Engineer: The binder covers a patch of an OmpA family protein from Varunaivibrio sulfuroxidans, made of a helical face and the strands beside it. These are the sequences.

Target: MQVLFPPEQTKIPDDALNALGTLAQRMKGNDALRLQLLAYAGGADLNASKARRLSLSRALSVRSHLIQSGVRSTRIDVRALGDKSSKGDPNRVDITIVER

Starting binder: SKEEIKKFKFKALDVHFEIQDKDIADREAKAEILNLLQSAAEAVMAKEPDLEKAKSYFSQAMELFKKNA

A model of the two together, with the target as the first chain:
């Protein structure tokens, strides 16, 4: 699944909250699952350093929400990639479910 | 202050990137160092930022990094 962010924003959009809650429940029901969060940021005024910081902040907003929803922090892998988006919207966090 | 919180946040994020790219042989230790830095940044990103809690996480991360560097 993906969480799309408005430019320069780190707040999780309201339209993503239901999906994140469902994901947290799935994680709590199956201890074999882990999450990988890949975060990106892009924009005309973002140099590589600012893009890295913004992308990590987005990933941490999502991580914090999942922890508050009952997912253990050790089950969440974060990788912030800044402006190195390979596909799609450059302002996003991609969430992948991984089994052991 | 708000300036201190913002400066600490950027420091924690920048250090996270420095360590993310390092070749640390103990993969579990590297994961814990990064997890502690993430917790430090989150503590100052919260609605009620807690700079002392954030500094504690950051110090724990740096101690563990020194043991594994």
């Amino acid at each position: 699944m993906q969480v799309l962010f408005p430019p320069e924003q780190t707040k999780i959009p309201d339209d993503a909250l239901n999906a994140l809650g469902t994901l947290a429940q799935r994680m709590k029901g199956n201890d074999a699952l882990r999450l990988q969060l890949l975060a990106y940021a892009g924009g005309a005024d973002l140099n590589a350093s600012k893009a890295r910081r913004l992308s990590l902040s987005r990933a941490l907003s999502v991580r914090s929400h999942l922890i508050q929803s009952g997912v253990r922090s050790t089950r969440i892998d974060v990788r912030a990639l800044g402006d190195k988006s390979s596909k799609g919207d450059p302002n996003r966090v991609d969430i992948t479910i991984v089994e052991r | 202050s708000k300036e201190e919180i913002k400066k600490f946040k950027f420091k924690a994020l920048d250090v996270h990137f420095e360590i993310q790219d390092k070749d640390i042989a103990d993969r579990e230790a590297k994961a814990e160092i990064l997890n502690l830095l993430q917790s430090a940044a989150e503590a100052v990103m919260a609605k009620e930022p807690d700079l002392e809690k954030a500094k504690s996480y950051f110090s724990q991360a740096m101690e563990l990094f020194k043991k594994n560097a």

What is that surface like?

Analyst: The target's L56 and L60 form a hydrophobic strip, bordered by positively charged R52, R53 and R63, with V78 and A80 on a neighbouring strand. The binder lays its first two helices across it. Every structure and outcome here is a computer prediction, based on how a model rates the interface, and none is measured.

Engineer: What happens with F17Y, in the binder's first helix?

Analyst: It is predicted to improve binding. Phenylalanine lies against the target's R52, L56 and A80, while tyrosine keeps R52 and A80 but leaves L56. Nearby, the binder's Q20 gains contact with target R79 and a hydrogen bond to the A80 backbone, and its D21 forms a salt bridge with R79. The hydroxyl may favor a position that better engages the strand. This becomes the baseline.

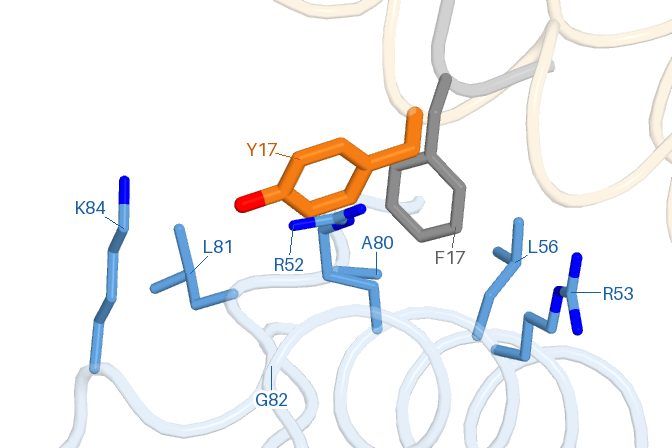
F17Y near target R52, L56, A80 and K84, with the old side chain gray, the new one orange and target residues blue. In every panel, a dashed line is a polar contact in that particular model; the description keeps to bonds found in a majority of the models.

Engineer: And E42K, in the second helix?

Analyst: Computed binding goes down sharply. Glutamate forms a salt bridge with the target's R63, whereas lysine only grazes S64, and the binder's N35 loses its hydrogen bond to the target's S73 backbone. A positive charge near R63 is probably repelled. The baseline keeps E42.

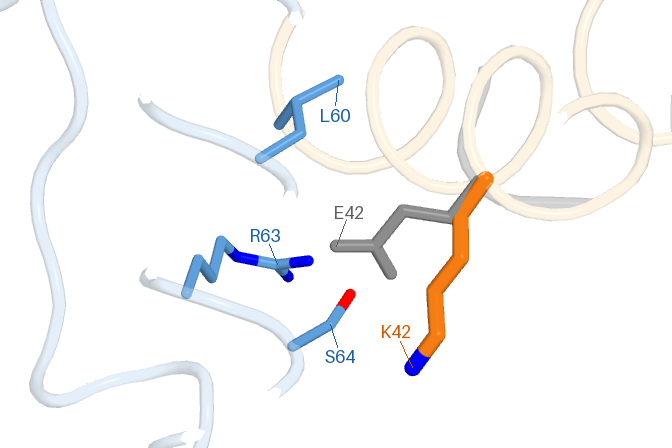
E42K with target L60, R63 and S64.

Engineer: What does F10W do?

Analyst: Predicted binding is about the same. Either ring rests against the target's R53, so the larger one seems to find nothing extra to hold. F10 stays.

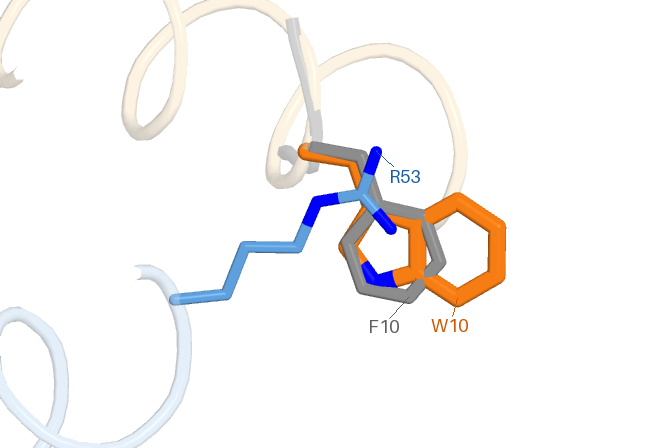
F10W beside target R53.

Engineer: How about H16F?

Analyst: That is expected to be a weaker binder. Histidine touches the target's L56, and phenylalanine reaches V78 as well. However, the binder's Q20 comes away from target R79, and its N35 loses the bond to S73. The bulkier, nonpolar ring may gain local contact at its neighbours' expense, and it is dropped.

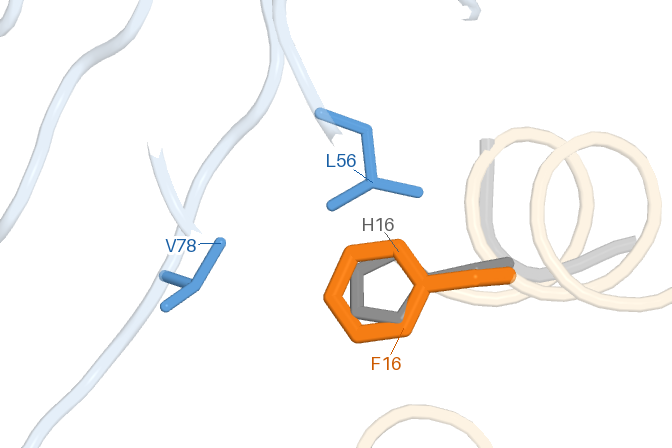
H16F with target L56 and V78.

Engineer: What about Q38F, in the second helix?

Analyst: It is predicted to impair binding severely. Glutamine lies against the target's L60, R63 and V78 and hydrogen bonds to R63. Phenylalanine keeps that packing and adds L56, but cannot make the bond. The binder's L13 also loses target R53, and its M45 loses S57. The site looks hydrophobic, yet it appears to need a slimmer side chain with a polar tip. Q38 remains.

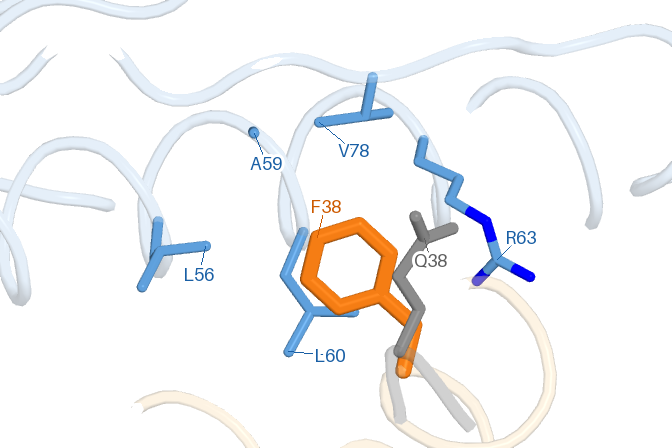
Q38F among target L56, L60, R63 and V78.

Engineer: What comes of L13M+N35R, one replacement in each contacting helix?

Analyst: Predicted binding is stronger. Methionine keeps leucine's contacts with the target's R53 and L56 and extends to S57, perhaps through its flexibility. Arginine gives up asparagine's hydrogen bonds to target R63 and the S73 backbone and settles against T74. The binder's E42 also picks up target L60. The replacements arrive together, so neither can take the credit, and both enter the baseline.

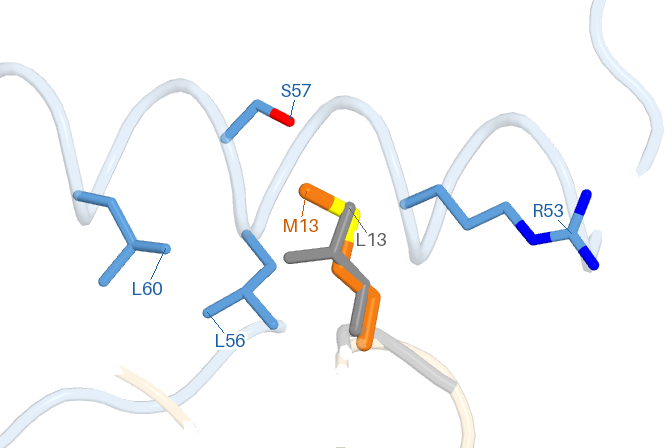
L13M with target R53, L56, S57 and L60.

Engineer: What if Y17F restores the original ring on this baseline?

Analyst: Computed binding goes down. Phenylalanine adds the target's R53 and L56 to the R52 and A80 contacts, and the binder's R35 gains a salt bridge with target D77. But the binder's D21 switches its salt bridge from R79 to R52. That suggests the link to R79 is worth more than the extra packing. Tyrosine is retained.

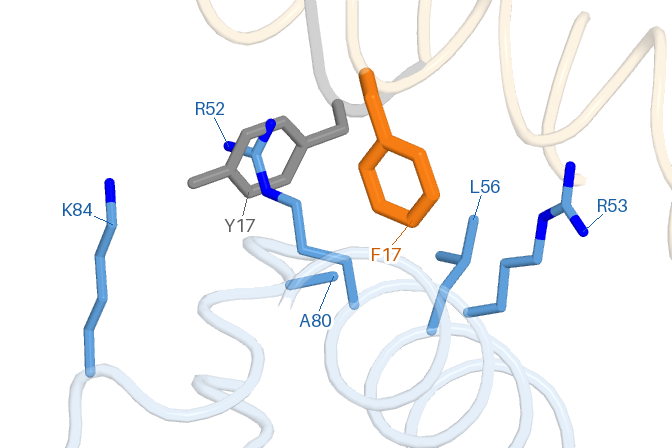
Y17F with target R52, R53, L56, A80 and K84.

Engineer: Does the charge reversal K7E matter?

Analyst: It leaves predicted binding essentially unchanged. Neither side chain at this first-helix position makes lasting contact with the target, though the binder's Y17 slips off target A80. Negative charge this far from the arginines seems to offer little, so K7 stays.

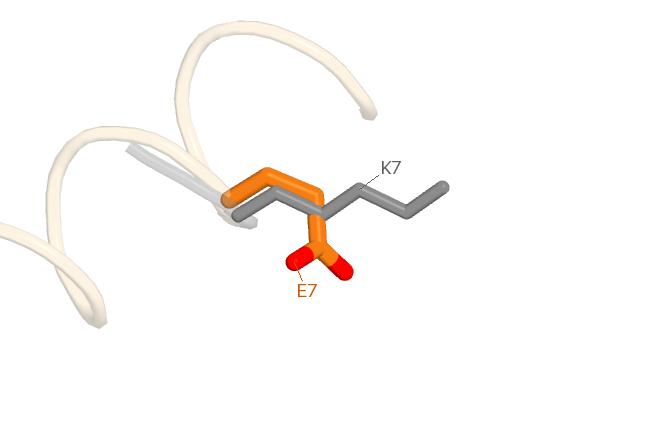
K7E, with no target residue close enough to be drawn.

Engineer: And Q38F+E42R?

Analyst: The pair is expected to be a far weaker binder. The model cannot place it reliably, so there are no new contacts to interpret. It removes both Q38's hydrogen bond and E42's salt bridge to the target's R63, and may bring like charges together. Q38F alone was already very costly on an earlier baseline, so the share due to E42R is unknown. Neither is kept.

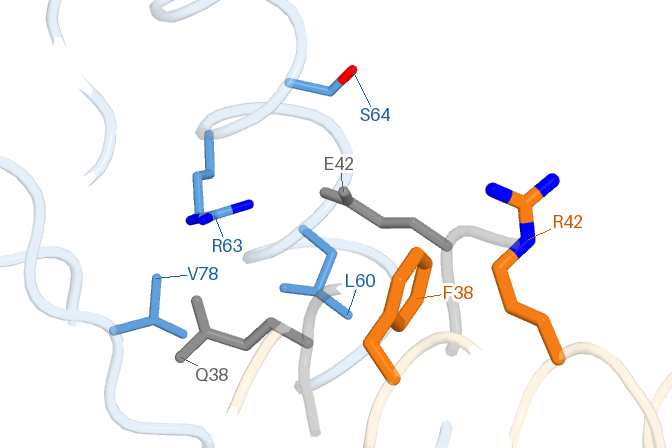
Q38F+E42R with target L60, R63, S64 and V78.

Engineer: How does R35Q fare?

Analyst: Predicted binding is weaker. Arginine rests against the target's T74, while the shorter glutamine only brushes S73, T74 and I76. Arginine's reach may be what secures this contact, and it stays.

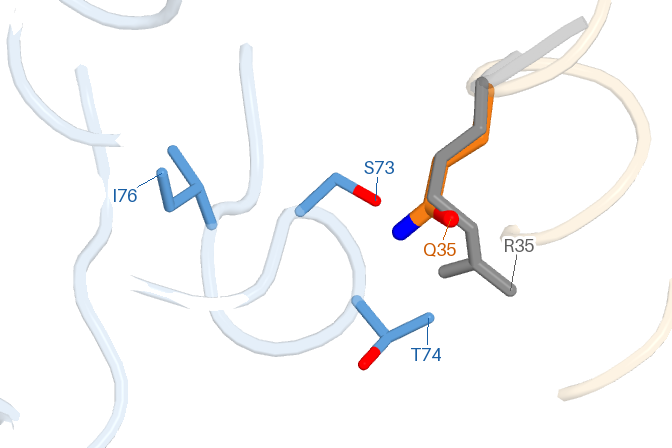
R35Q near target S73, T74 and I76.

Engineer: What about a ring there, with R35Y?

Analyst: Computed binding drops steeply. Arginine's contact with target T74 gives way to a complex too uncertain to read. A rigid ring may fit poorly here, but no contacts can confirm that. The baseline is unchanged.

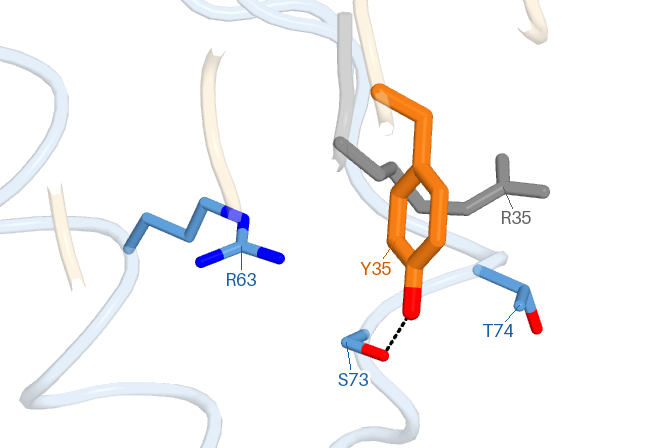
R35Y with target R63, S73 and T74.

Engineer: Back in the first helix, what does H16N do?

Analyst: It is predicted to impair binding greatly. Asparagine still touches the target's L56, and the binder's R35 gains a salt bridge with D77. Yet the binder's Q38 loses its packing against target R63, and its E42 leaves L60. Taken with H16F, this suggests histidine's particular shape and polarity help seat both helices. H16 is kept.

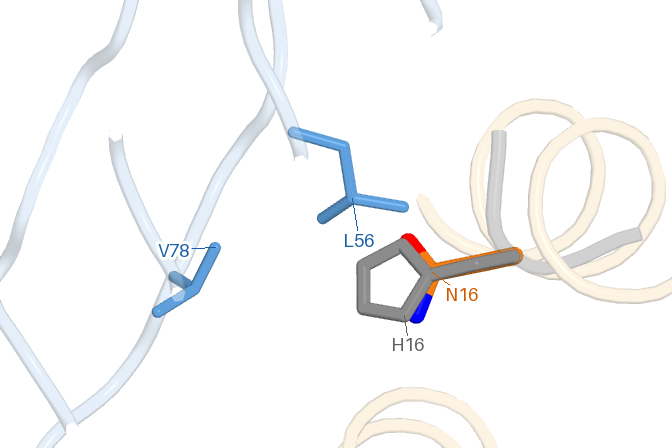
H16N with target L56 and V78.

Engineer: And R35K, which keeps the charge?

Analyst: That should bind more weakly, according to the prediction. Lysine preserves the contact with target T74 and forms a salt bridge with D77, but it sits near the like charge of target R34, and the binder's Q38 loses packing against R63. Charge alone apparently cannot stand in for arginine's long reach and flat tip. R35 remains.

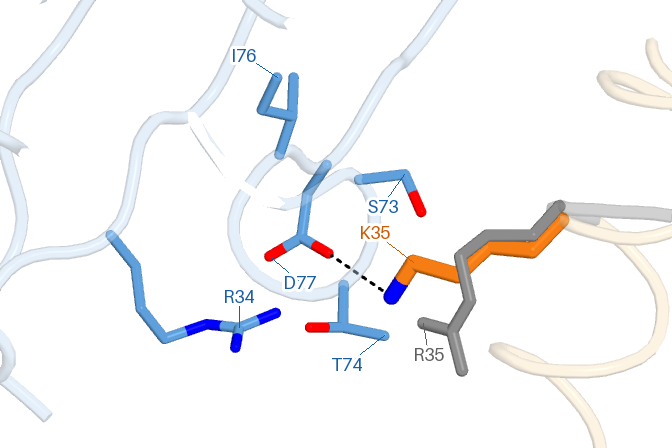
R35K with target R34, T74 and D77.

Engineer: What happens with D14N?

Analyst: Predicted binding is much weaker. Aspartate in the first helix forms a salt bridge with the target's R53, which asparagine hardly reaches. The two are nearly the same size, so the lost negative charge is the likely cause. D14 stays.

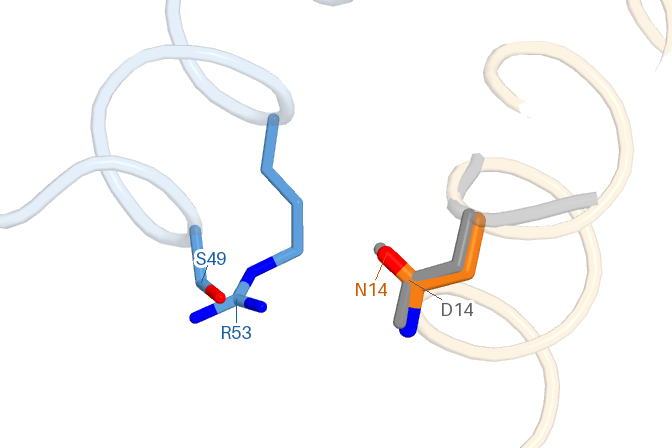
D14N with target S49 and R53.

Engineer: And E42T?

Analyst: Computed binding goes up. Glutamate touches the target's L60 and pairs with R63, whereas threonine only skims L60, R63 and S64. The binder's Y17 also loses target A80, so the contacts do not explain the gain. The salt bridge is evidently dispensable, which suggests E42K suffered from its long, positive side chain more than from losing that bridge. T42 joins the baseline.

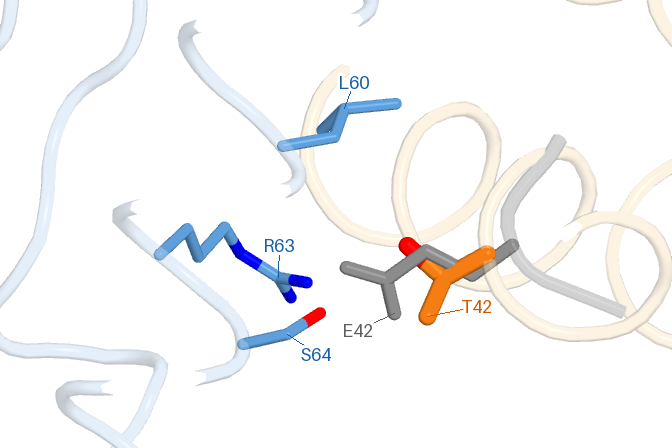
E42T with target L60, R63 and S64.

Engineer: What does Y17F+A43T give?

Analyst: A much weaker binder is expected. In this baseline, Y17 lies against the target's R52 and hydrogen bonds to K84 in a loop. Phenylalanine loses that bond while adding R53, L56 and A80, and the binder's D21 again trades R79 for R52. Position 43, in the second helix, has no persistent target contact as either residue. This step alone cannot divide the blame, and both replacements are dropped.

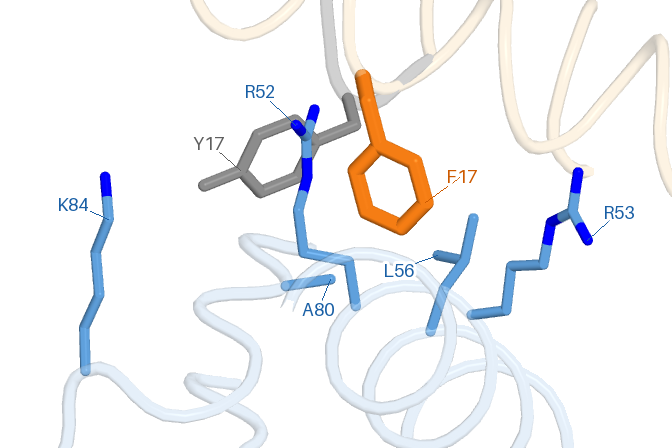
Y17F from the paired replacement, with target R52, R53, L56, A80 and K84.

Engineer: And Y17F by itself?

Analyst: Computed binding again falls a long way, so A43T is not needed for a large loss. Phenylalanine touches the target's R52, R53 and L56, but the K84 hydrogen bond disappears, as does the binder's D21 salt bridge with R79. The hydroxyl seems to support both polar links, and Y17 stays.

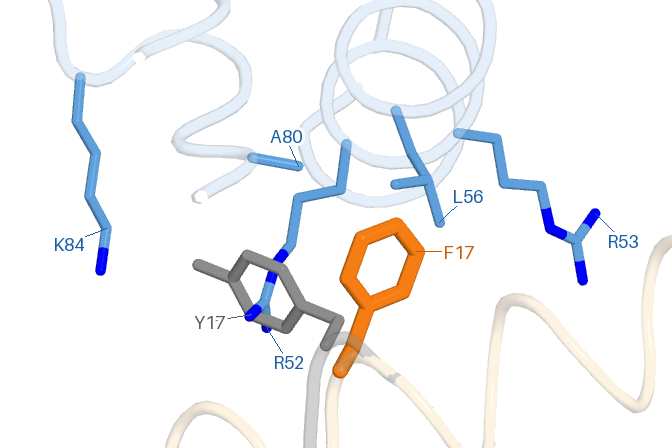
Y17F alone, with target R52, R53, L56 and K84.

Engineer: What about K67A, in the third helix?

Analyst: Predicted binding holds about level. Neither lysine nor alanine there keeps contact with the target, which fits a position outside the interface. The baseline keeps K67.

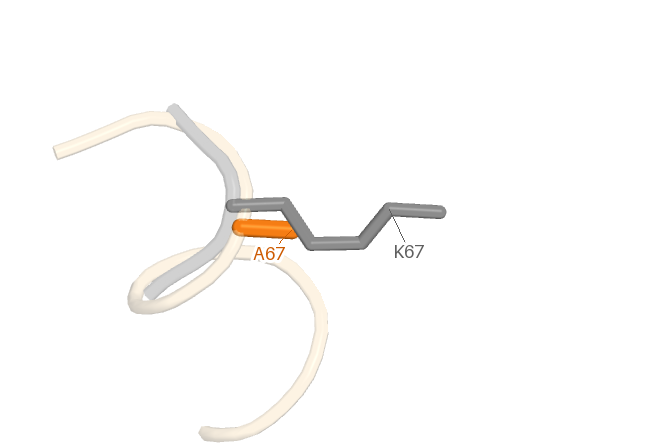
K67A, with no target residue near enough to be shown.

Engineer: Which design comes out best overall?

Analyst: The one carrying L13M+F17Y+N35R+E42T. Its predicted binding is far stronger than the starting binder's, and its interface is modelled with confidence.

Final binder: SKEEIKKFKFKAMDVHYEIQDKDIADREAKAEILRLLQSAATAVMAKEPDLEKAKSYFSQAMELFKKNA

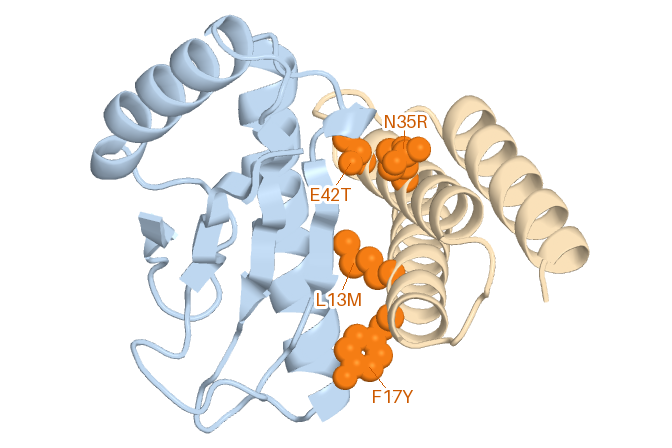
The whole final complex, with the target pale blue, the binder pale orange and side chains that differ from the start as orange spheres.

Engineer: So what does this target want from a binder?

Analyst: The predictions favor a covered hydrophobic strip with well-placed polar partners around it. On the binder's first helix, that means a negative charge at 14 for target R53, histidine at 16 against L56, and tyrosine at 17 to reach K84, with Q20 and D21 engaging A80 and R79. Either aromatic tried at 10 serves against R53, and M13 spans R53, L56 and S57, though its own benefit is not isolated.

On the second helix, they favor glutamine at 38 bonding to target R63, arginine over glutamine, lysine or tyrosine at 35, and small, neutral threonine at 42, with M45 covering target S57 and L60. The replacements at 7 and 67 make little difference.

They argue against neutralizing D14, removing the Y17 hydroxyl, shrinking H16 to asparagine, putting phenylalanine at 16 or 38, and placing positive charge at 42. On this surface, extra hydrophobic contact is repeatedly predicted to be a poor trade when it costs polar links.